Substitutions in a nanobody against a Blautia transcriptional regulator

The target is a helix-turn-helix transcriptional regulator from Blautia.

Target sequence: MGKSPILKESERRICMILKAARVNAGFSQSQVGKVLQVSKSTVSRWERGETPVDEKTKYKLSILYQVDLEQLEFKNQKEK

Starting nanobody, numbered sequentially along the chain: EVQLVESGGGLVQAGGSLRLSCVASGITSDRHYMAWYRQPPGNERDWVATIVGSHTFYADSVKGRFTVSRDNAKNTLYLQMNSLEPEDTATYYCWDHDRKIWGQGTLVTVSS

Folding the sequences together gives this model.
């Protein structure tokens, strides 16, 4: 195993929390809500981890924010 | 400098079809977010459809009747509008999200 420096900032962006992805893509919560046909409040609750995000919606968010789904981090997930 | 120019609006009878065009004067990318909005007379501007790369999203009121597409070689965004209804009467605007610019709008009037 080679030793990796801790200075690689591009590697820090491997996973993005939902809020950061939205802001980076230049969207307000209201704009996201319109496109996904949910309330601004629902978008806010997703970002705070108060409401789980279903898999279909996760995919739509990855497309809208132009971030690979594997790079998005969802806080309040229902795991089996 | 990037400008958006819409065309294709006009008067059409209910049940008819129109295709709107929006020509963008500037460099676009395959990840470029573009959208159509409409402003009915006396009302707020309302979202219609979005295209990001090859993916599309539609407002429920137009789903199944309207299709957004683009021709990257011509830097042109299209909105195909079928089965038009009088409530589709509005000024239609092209939106470039990355550049935060609107086109001038093109008026669509749907008569019964």
């Amino acid at each position: 195993m080679g030793k990796s420096p801790i200075l690689k900032e591009s590697e820090r962006r491997i996973c993005m929390i939902l809020k950061a992805a939205r802001v980076n893509a230049g969207f307000s919560q209201s704009q996201v809500g319109k496109v996904l046909q949910v309330s601004k409040s629902t978008v806010s609750r997703w970002e705070r981890g108060e409401t789980p995000v279903d898999e279909k919606t996760k995919y739509k968010l990855s497309i809208l924010y132009q971030v690979d789904l594997e790079q998005l981090e969802f806080k309040n997930q229902k795991e089996k | 400098e990037v400008q958006l120019v819409e065309s294709g609006g006009g008067l059409v009878q209910a049940g008819g079809s129109l295709r709107l065009s929006c020509v963008a004067s500037g460099i676009t990318s395959d990840r470029h977010y573009m959208a159509w909005y409409r402003q009915p007379p006396g009302n707020e501007r309302d979202w219609v459809a979005t295209i990001v790369g090859s993916h599309t999203f539609y407002a429920d009121s137009v789903k199944g009747r309207f299709t957004v597409s683009r021709d990257n070689a011509k830097n042109t965004l299209y909105l195909q509008m079928n089965s038009l209804e009088p409530e589709d009467t509005a000024t239609y605007y092209c939106w470039d999200h990355d550049r935060k610019i609107w086109g001038q709008g093109t008026l669509v009037t749907v008569s019964s």

All structures and binding effects here are predictions from modelled interfaces, not measurements.

The first variant is Y33→F + H55→N. In the starting nanobody, Y33 of CDR1 rests against target F27 and L64, and H55 of CDR2 against target I63. Predicted binding is reduced, so the starting design remains the current lead. The variant cannot be placed reliably on the target, and either the lost hydroxyl or the lost histidine ring could be responsible.

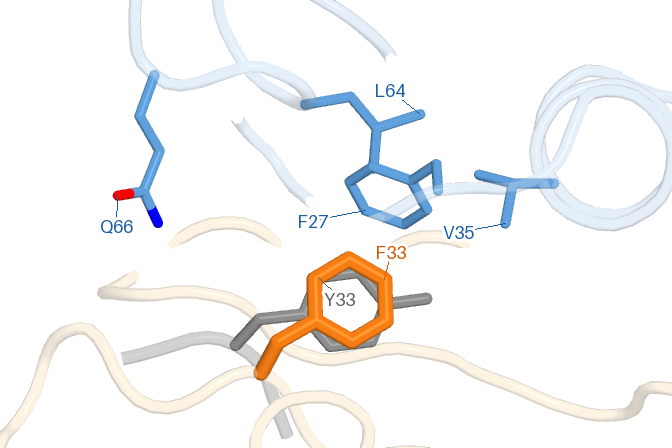
Y33→F beside target F27, V35, L64 and Q66, with the old side chain gray, the new one orange and target residues blue. Each close-up shows one of several predicted models, with close polar atoms joined by dashes; the discussion ignores those that don't recur across predictions.

Y33→F + F57→S pairs the same CDR1 change with a substitution in CDR2, where F57 lies against V35 and I63 on the target's helices. The modelled interaction gets much weaker. No dependable structure emerges, but serine probably leaves those hydrophobic side chains uncovered.

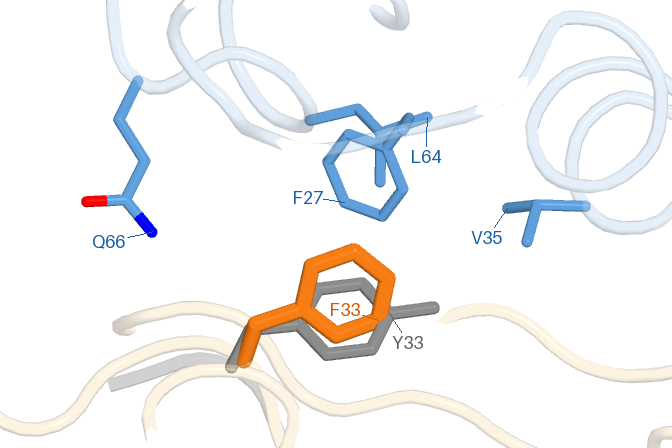
Y33→F laid onto the earlier design's pose, near target F27, V35, L64 and Q66.

F57→W alone enlarges the ring that meets target V35 and I63. This variant is predicted to bind far worse, and its position on the target is uncertain. With the rest of the nanobody unchanged, the bulkier indole may be hard to accommodate.

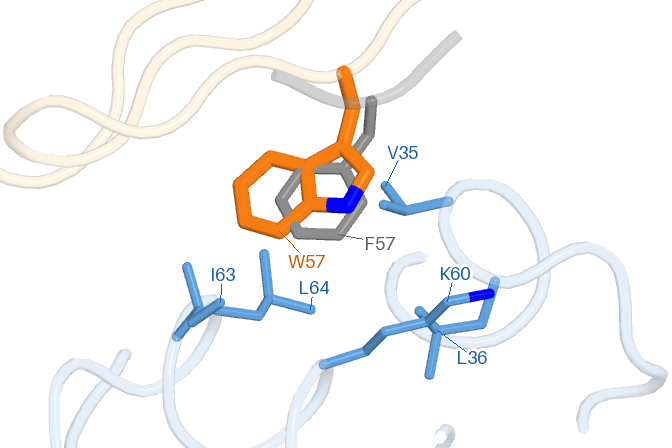
F57→W with target V35, K60, I63 and L64.

R31→K + F57→R replaces that same phenyl ring along with R31 in CDR1, whose backbone hydrogen-bonds to target Q66. Predicted binding is sharply reduced, with no trustworthy contacts to inspect. A charged arginine plausibly suits the hydrophobic patch poorly, especially near target K60, though the lysine may contribute.

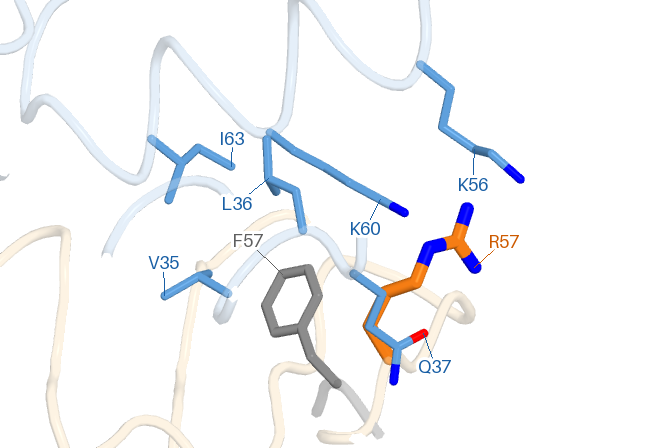
F57→R with target V35, Q37, K56, K60 and I63.

T50→L + A59→W enlarges two CDR2 residues that only graze target V35 and Q37, respectively. The modelled interaction becomes far weaker. The variant has no clear placement, so crowding is only a guess, but a light contact need not mean there is room to spare.

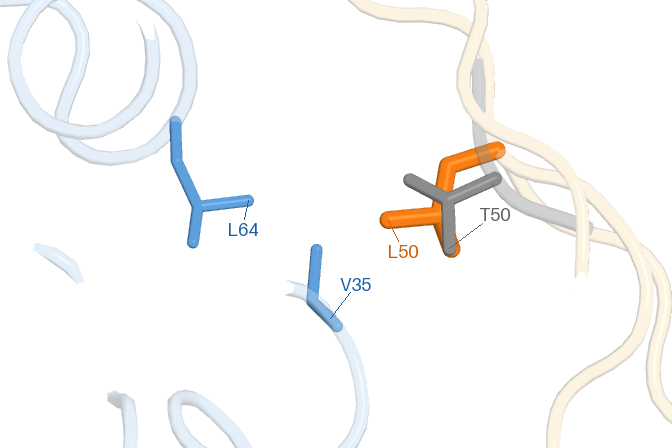
T50→L beside target V35 and L64.

Y33→F + K100→Q alters the ring against target F27 and L64, plus the CDR3 lysine that hydrogen-bonds to the backbone of target G26. The pair is predicted to bind worse, and its contacts are unresolved. Every variant carrying F33 has lost ground, hinting that a polar group is useful there, although Y33→F is never tested alone.

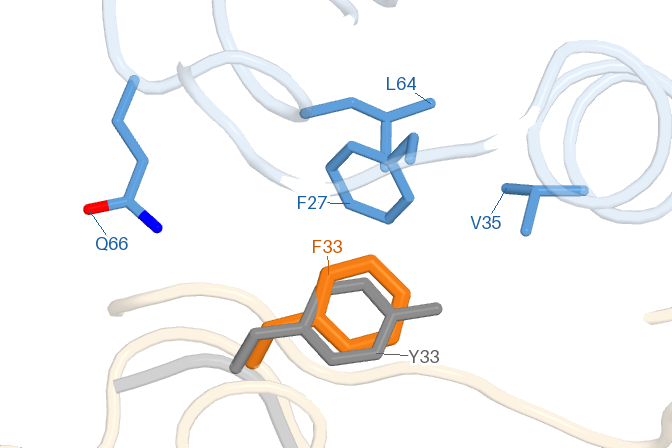
Y33→F with target F27, V35, L64 and Q66.

H97→M changes a CDR3 histidine that hydrogen-bonds to the target backbone at A25 and G26 and leans on target G26 and F27. Predicted binding is greatly reduced. No reliable arrangement is found, but methionine offers neither a flat ring nor a side-chain hydrogen-bond donor, and this site probably needs at least one.

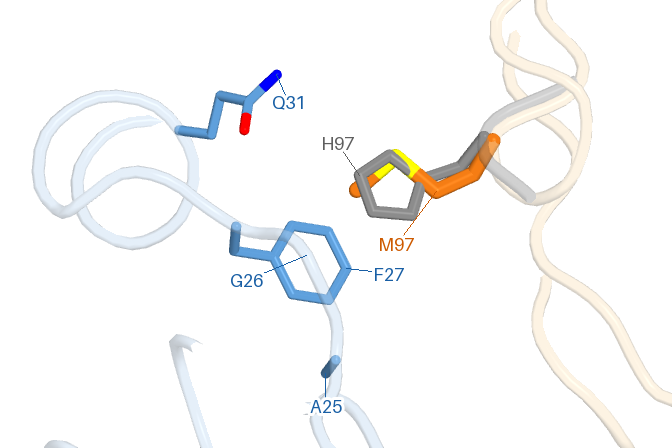
H97→M laid onto the earlier design's pose, near target A25, G26, F27 and Q31.

Y33→Q puts a flexible amide in place of the ring touching target F27 and L64. The modelled interaction gets stronger, and this variant becomes the current lead. Q33 still rests on target F27 and now hydrogen-bonds to the backbone of target L64. Elsewhere, nanobody H55 gains contact with target Y59, while H97 loses its bond to target G26. Glutamine seems to fit because its methylenes can cover a hydrophobic neighbor while its tip reaches a polar backbone group.

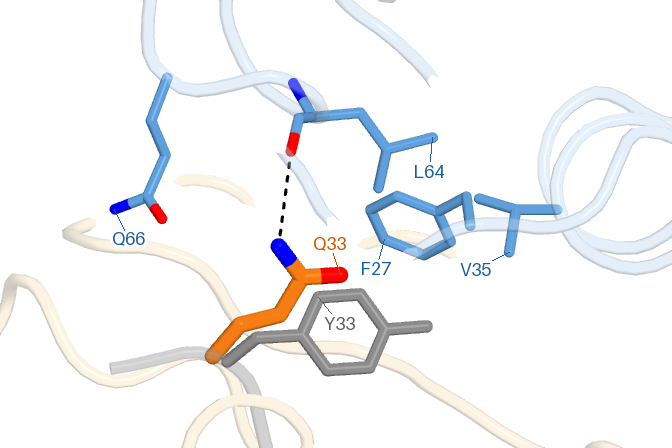
Y33→Q with target F27, V35, L64 and Q66.

With Q33 in place, T50→F + K100→L changes the threonine grazing target V35 and the lysine bonded to target G26. Predicted binding is reduced. F50 reaches target F27 and L64, but L100 makes no lasting contact, and nanobody H55 leaves target Y59. The added hydrophobic contact apparently fails to offset what the pair disturbs.

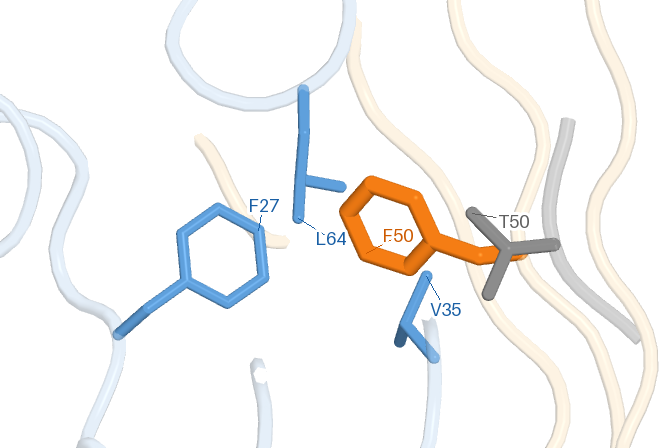
T50→F with target F27, V35 and L64.

F57→W is next applied to the current lead, in which F57 touches target V35, K60 and I63. The variant is predicted to bind much worse and has no well-defined placement. Q33 by itself does not appear to make room for the larger ring.

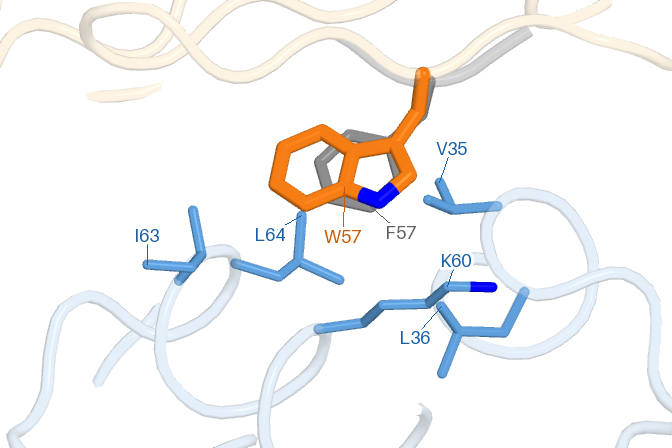
F57→W among target V35, L36, K60, I63 and L64.

R31→L replaces the CDR1 residue whose backbone bonds to target Q66. The modelled interaction gets weaker. L31 has no stable contact, and although nanobody Q33 and D98 gain hydrogen bonds to target Q66, V52 loses its contact there and K100 its bond to target G26. A side chain can evidently matter even when the contact runs through its backbone, perhaps by shaping the loop.

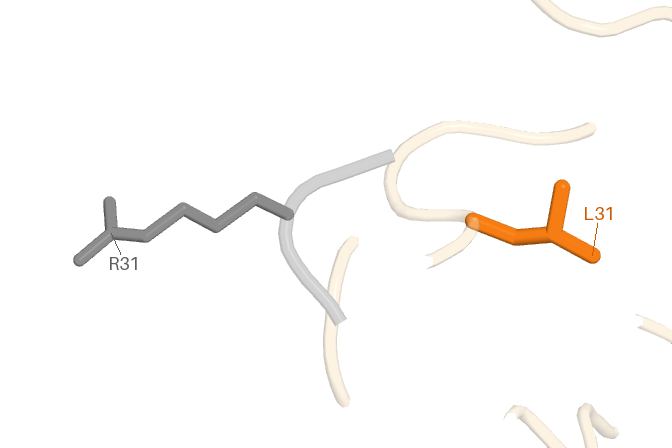
R31→L, with the old nanobody laid onto the new pose.

G53→N + A59→V changes two CDR2 residues: G53 has no consistent target contact, and A59 just brushes target Q37. Predicted binding is improved, and both substitutions join Q33 in the current lead. N53 lightly touches target Q66, V59 still only brushes target Q37, and nanobody H55 loses contact with target Y59. These contacts do not explain the gain, and neither substitution can be credited alone.

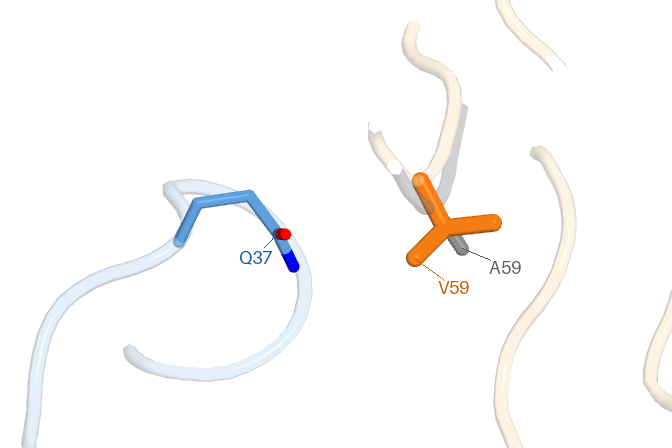
A59→V beside target Q37.

F57→W + H97→Y swaps two rings. F57 lies against target V35, K60 and I63, while H97 bonds to the backbone of target A25 and rests on target F27. Predicted binding is essentially unchanged, so the current lead stays. W57 contacts target V35, I63 and L64, and Y97 contacts target F27 and Q31. Nanobody Q33 trades its earlier contacts for hydrogen bonds to target Q66 and the A25 backbone, and N53 also bonds to target Q66. This rearrangement may be what lets tryptophan fit.

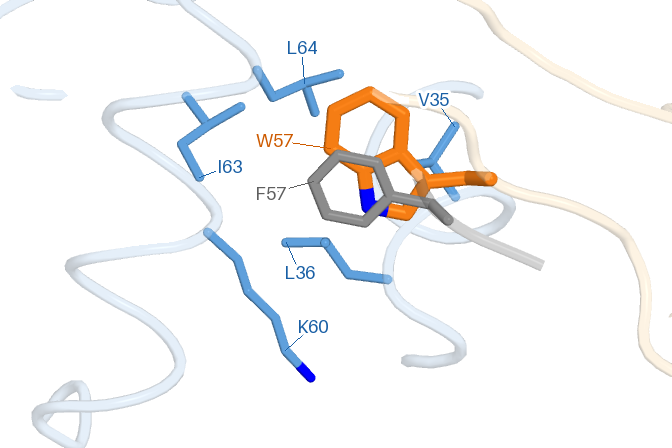
F57→W near target V35, K60, I63 and L64.

R31→K + F57→G changes the residue bonded to target Q66 and removes the side chain covering target V35, K60 and I63. The modelled interaction gets far weaker, leaving no credible structure. Loss of the ring is the likelier cause, in line with the serine and arginine variants, though R31→K is not isolated.

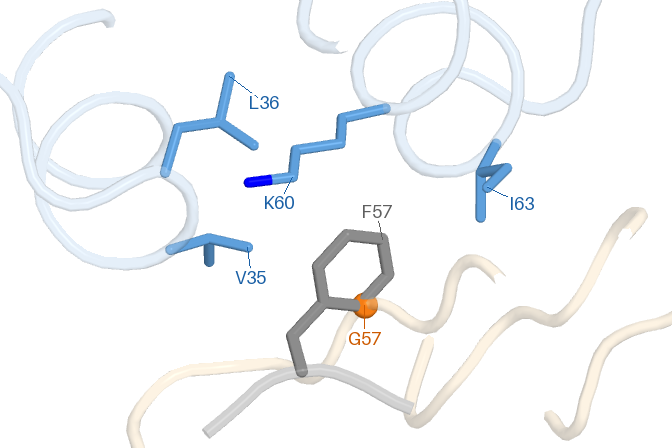
F57→G with target V35, L36, K60 and I63.

F57→W + V59→S enlarges the ring on that same patch and puts a small polar residue where valine brushes target Q37. This variant is predicted to bind far worse, and its contacts cannot be assigned. Serine may share the blame, but the result suggests that the earlier tolerance of W57 depends on Y97.

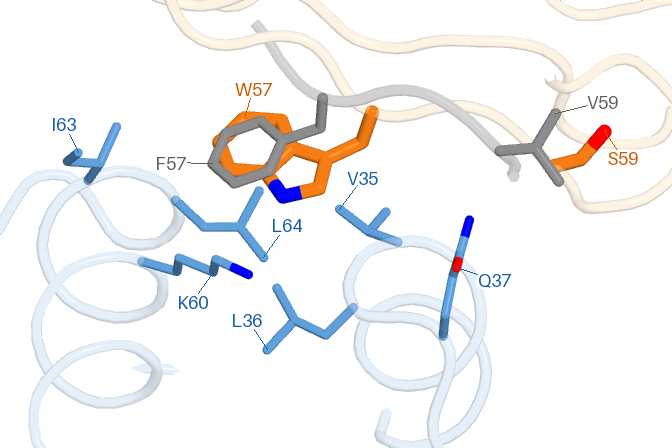
F57→W + V59→S with target V35, Q37, K60, I63 and L64.

Q33→N + D98→S shortens the glutamine that rests on target F27 and bonds to the backbone of target L64, and replaces a CDR3 aspartate that skims target Q66. Predicted binding is reduced. N33 only grazes target F27 and L64, and S98 has no persistent contact, although nanobody H97 regains its bond to target G26. Asparagine is probably too short to do glutamine's job, but an effect of S98 cannot be excluded.

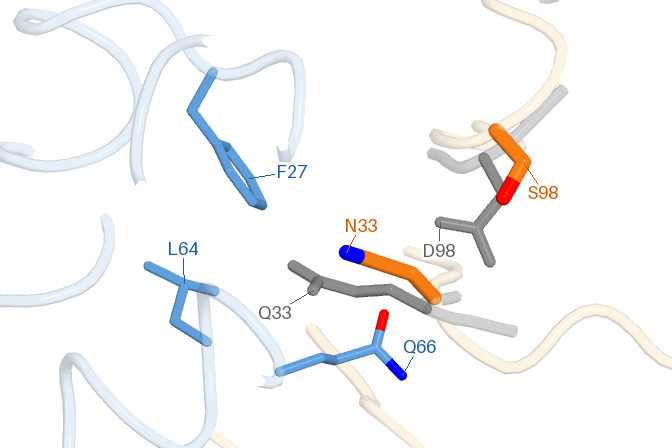
Q33→N + D98→S with target F27, L64 and Q66.

H32→N + K100→Q changes a CDR1 histidine with no regular target contact and the lysine bonded to the backbone of target G26. The variant is predicted to bind better and becomes the current lead. Neither new residue keeps hold of the target, so their contacts leave the gain unexplained. The lysine's bond appears dispensable here, which also points toward F33 as the problem in Y33→F + K100→Q.

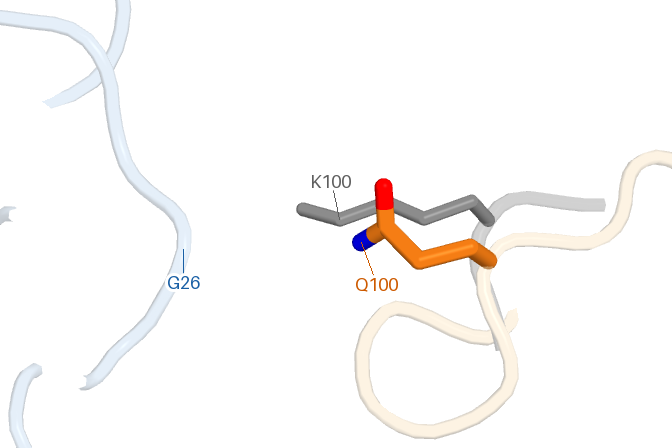
K100→Q beside target G26.

The best design overall carries H32→N + Y33→Q + G53→N + A59→V + K100→Q. It is predicted to bind far better than the starting nanobody, and its interface is modelled with confidence.

Final sequence: EVQLVESGGGLVQAGGSLRLSCVASGITSDRNQMAWYRQPPGNERDWVATIVNSHTFYVDSVKGRFTVSRDNAKNTLYLQMNSLEPEDTATYYCWDHDRQIWGQGTLVTVSS

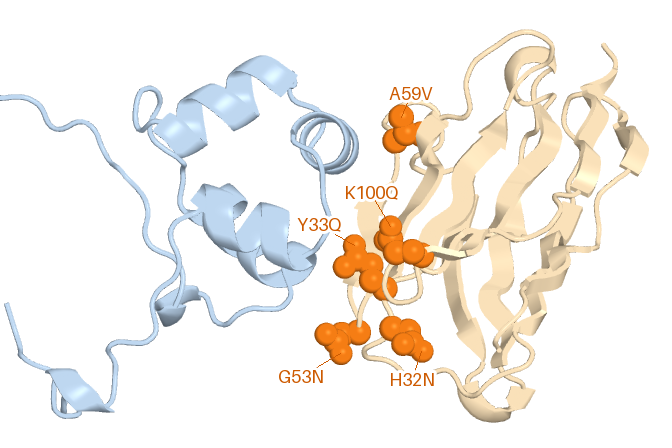
The final complex, with the target pale blue, the nanobody pale orange and the side chains that differ from the start as orange spheres.

Against this target, the predictions favor a nanobody that covers hydrophobic side chains on the helices and hydrogen-bonds to the nearby backbone. Position 57 is best served by phenylalanine against target V35, K60 and I63. Position 33 favors glutamine, long enough to rest on target F27 and reach the backbone of target L64; it is the only gain traced to a single substitution. Position 97 favors a ring with a polar group, with histidine touching target F27 and bonding to the backbone of target A25.

Around these, the final model has nanobody R31 and V52 engaging target Q66, and H55 against target I63. The framework also takes part, though no variant probes it: W47 lies on target K34 and V35, D46 forms a salt bridge with target K34, and the D60 backbone bonds to target Q37. The nanobody pairs N53 with V59 and N32 with Q100 are favored despite little direct contact.

The predictions argue against methionine at nanobody position 97, leucine at 31, and tryptophan at 57, which only breaks even alongside Y97. Less directly, since the evidence comes from paired substitutions, they also disfavor small or charged residues at 57, phenylalanine or asparagine at 33, bulky hydrophobic residues at 50, and tryptophan at 59.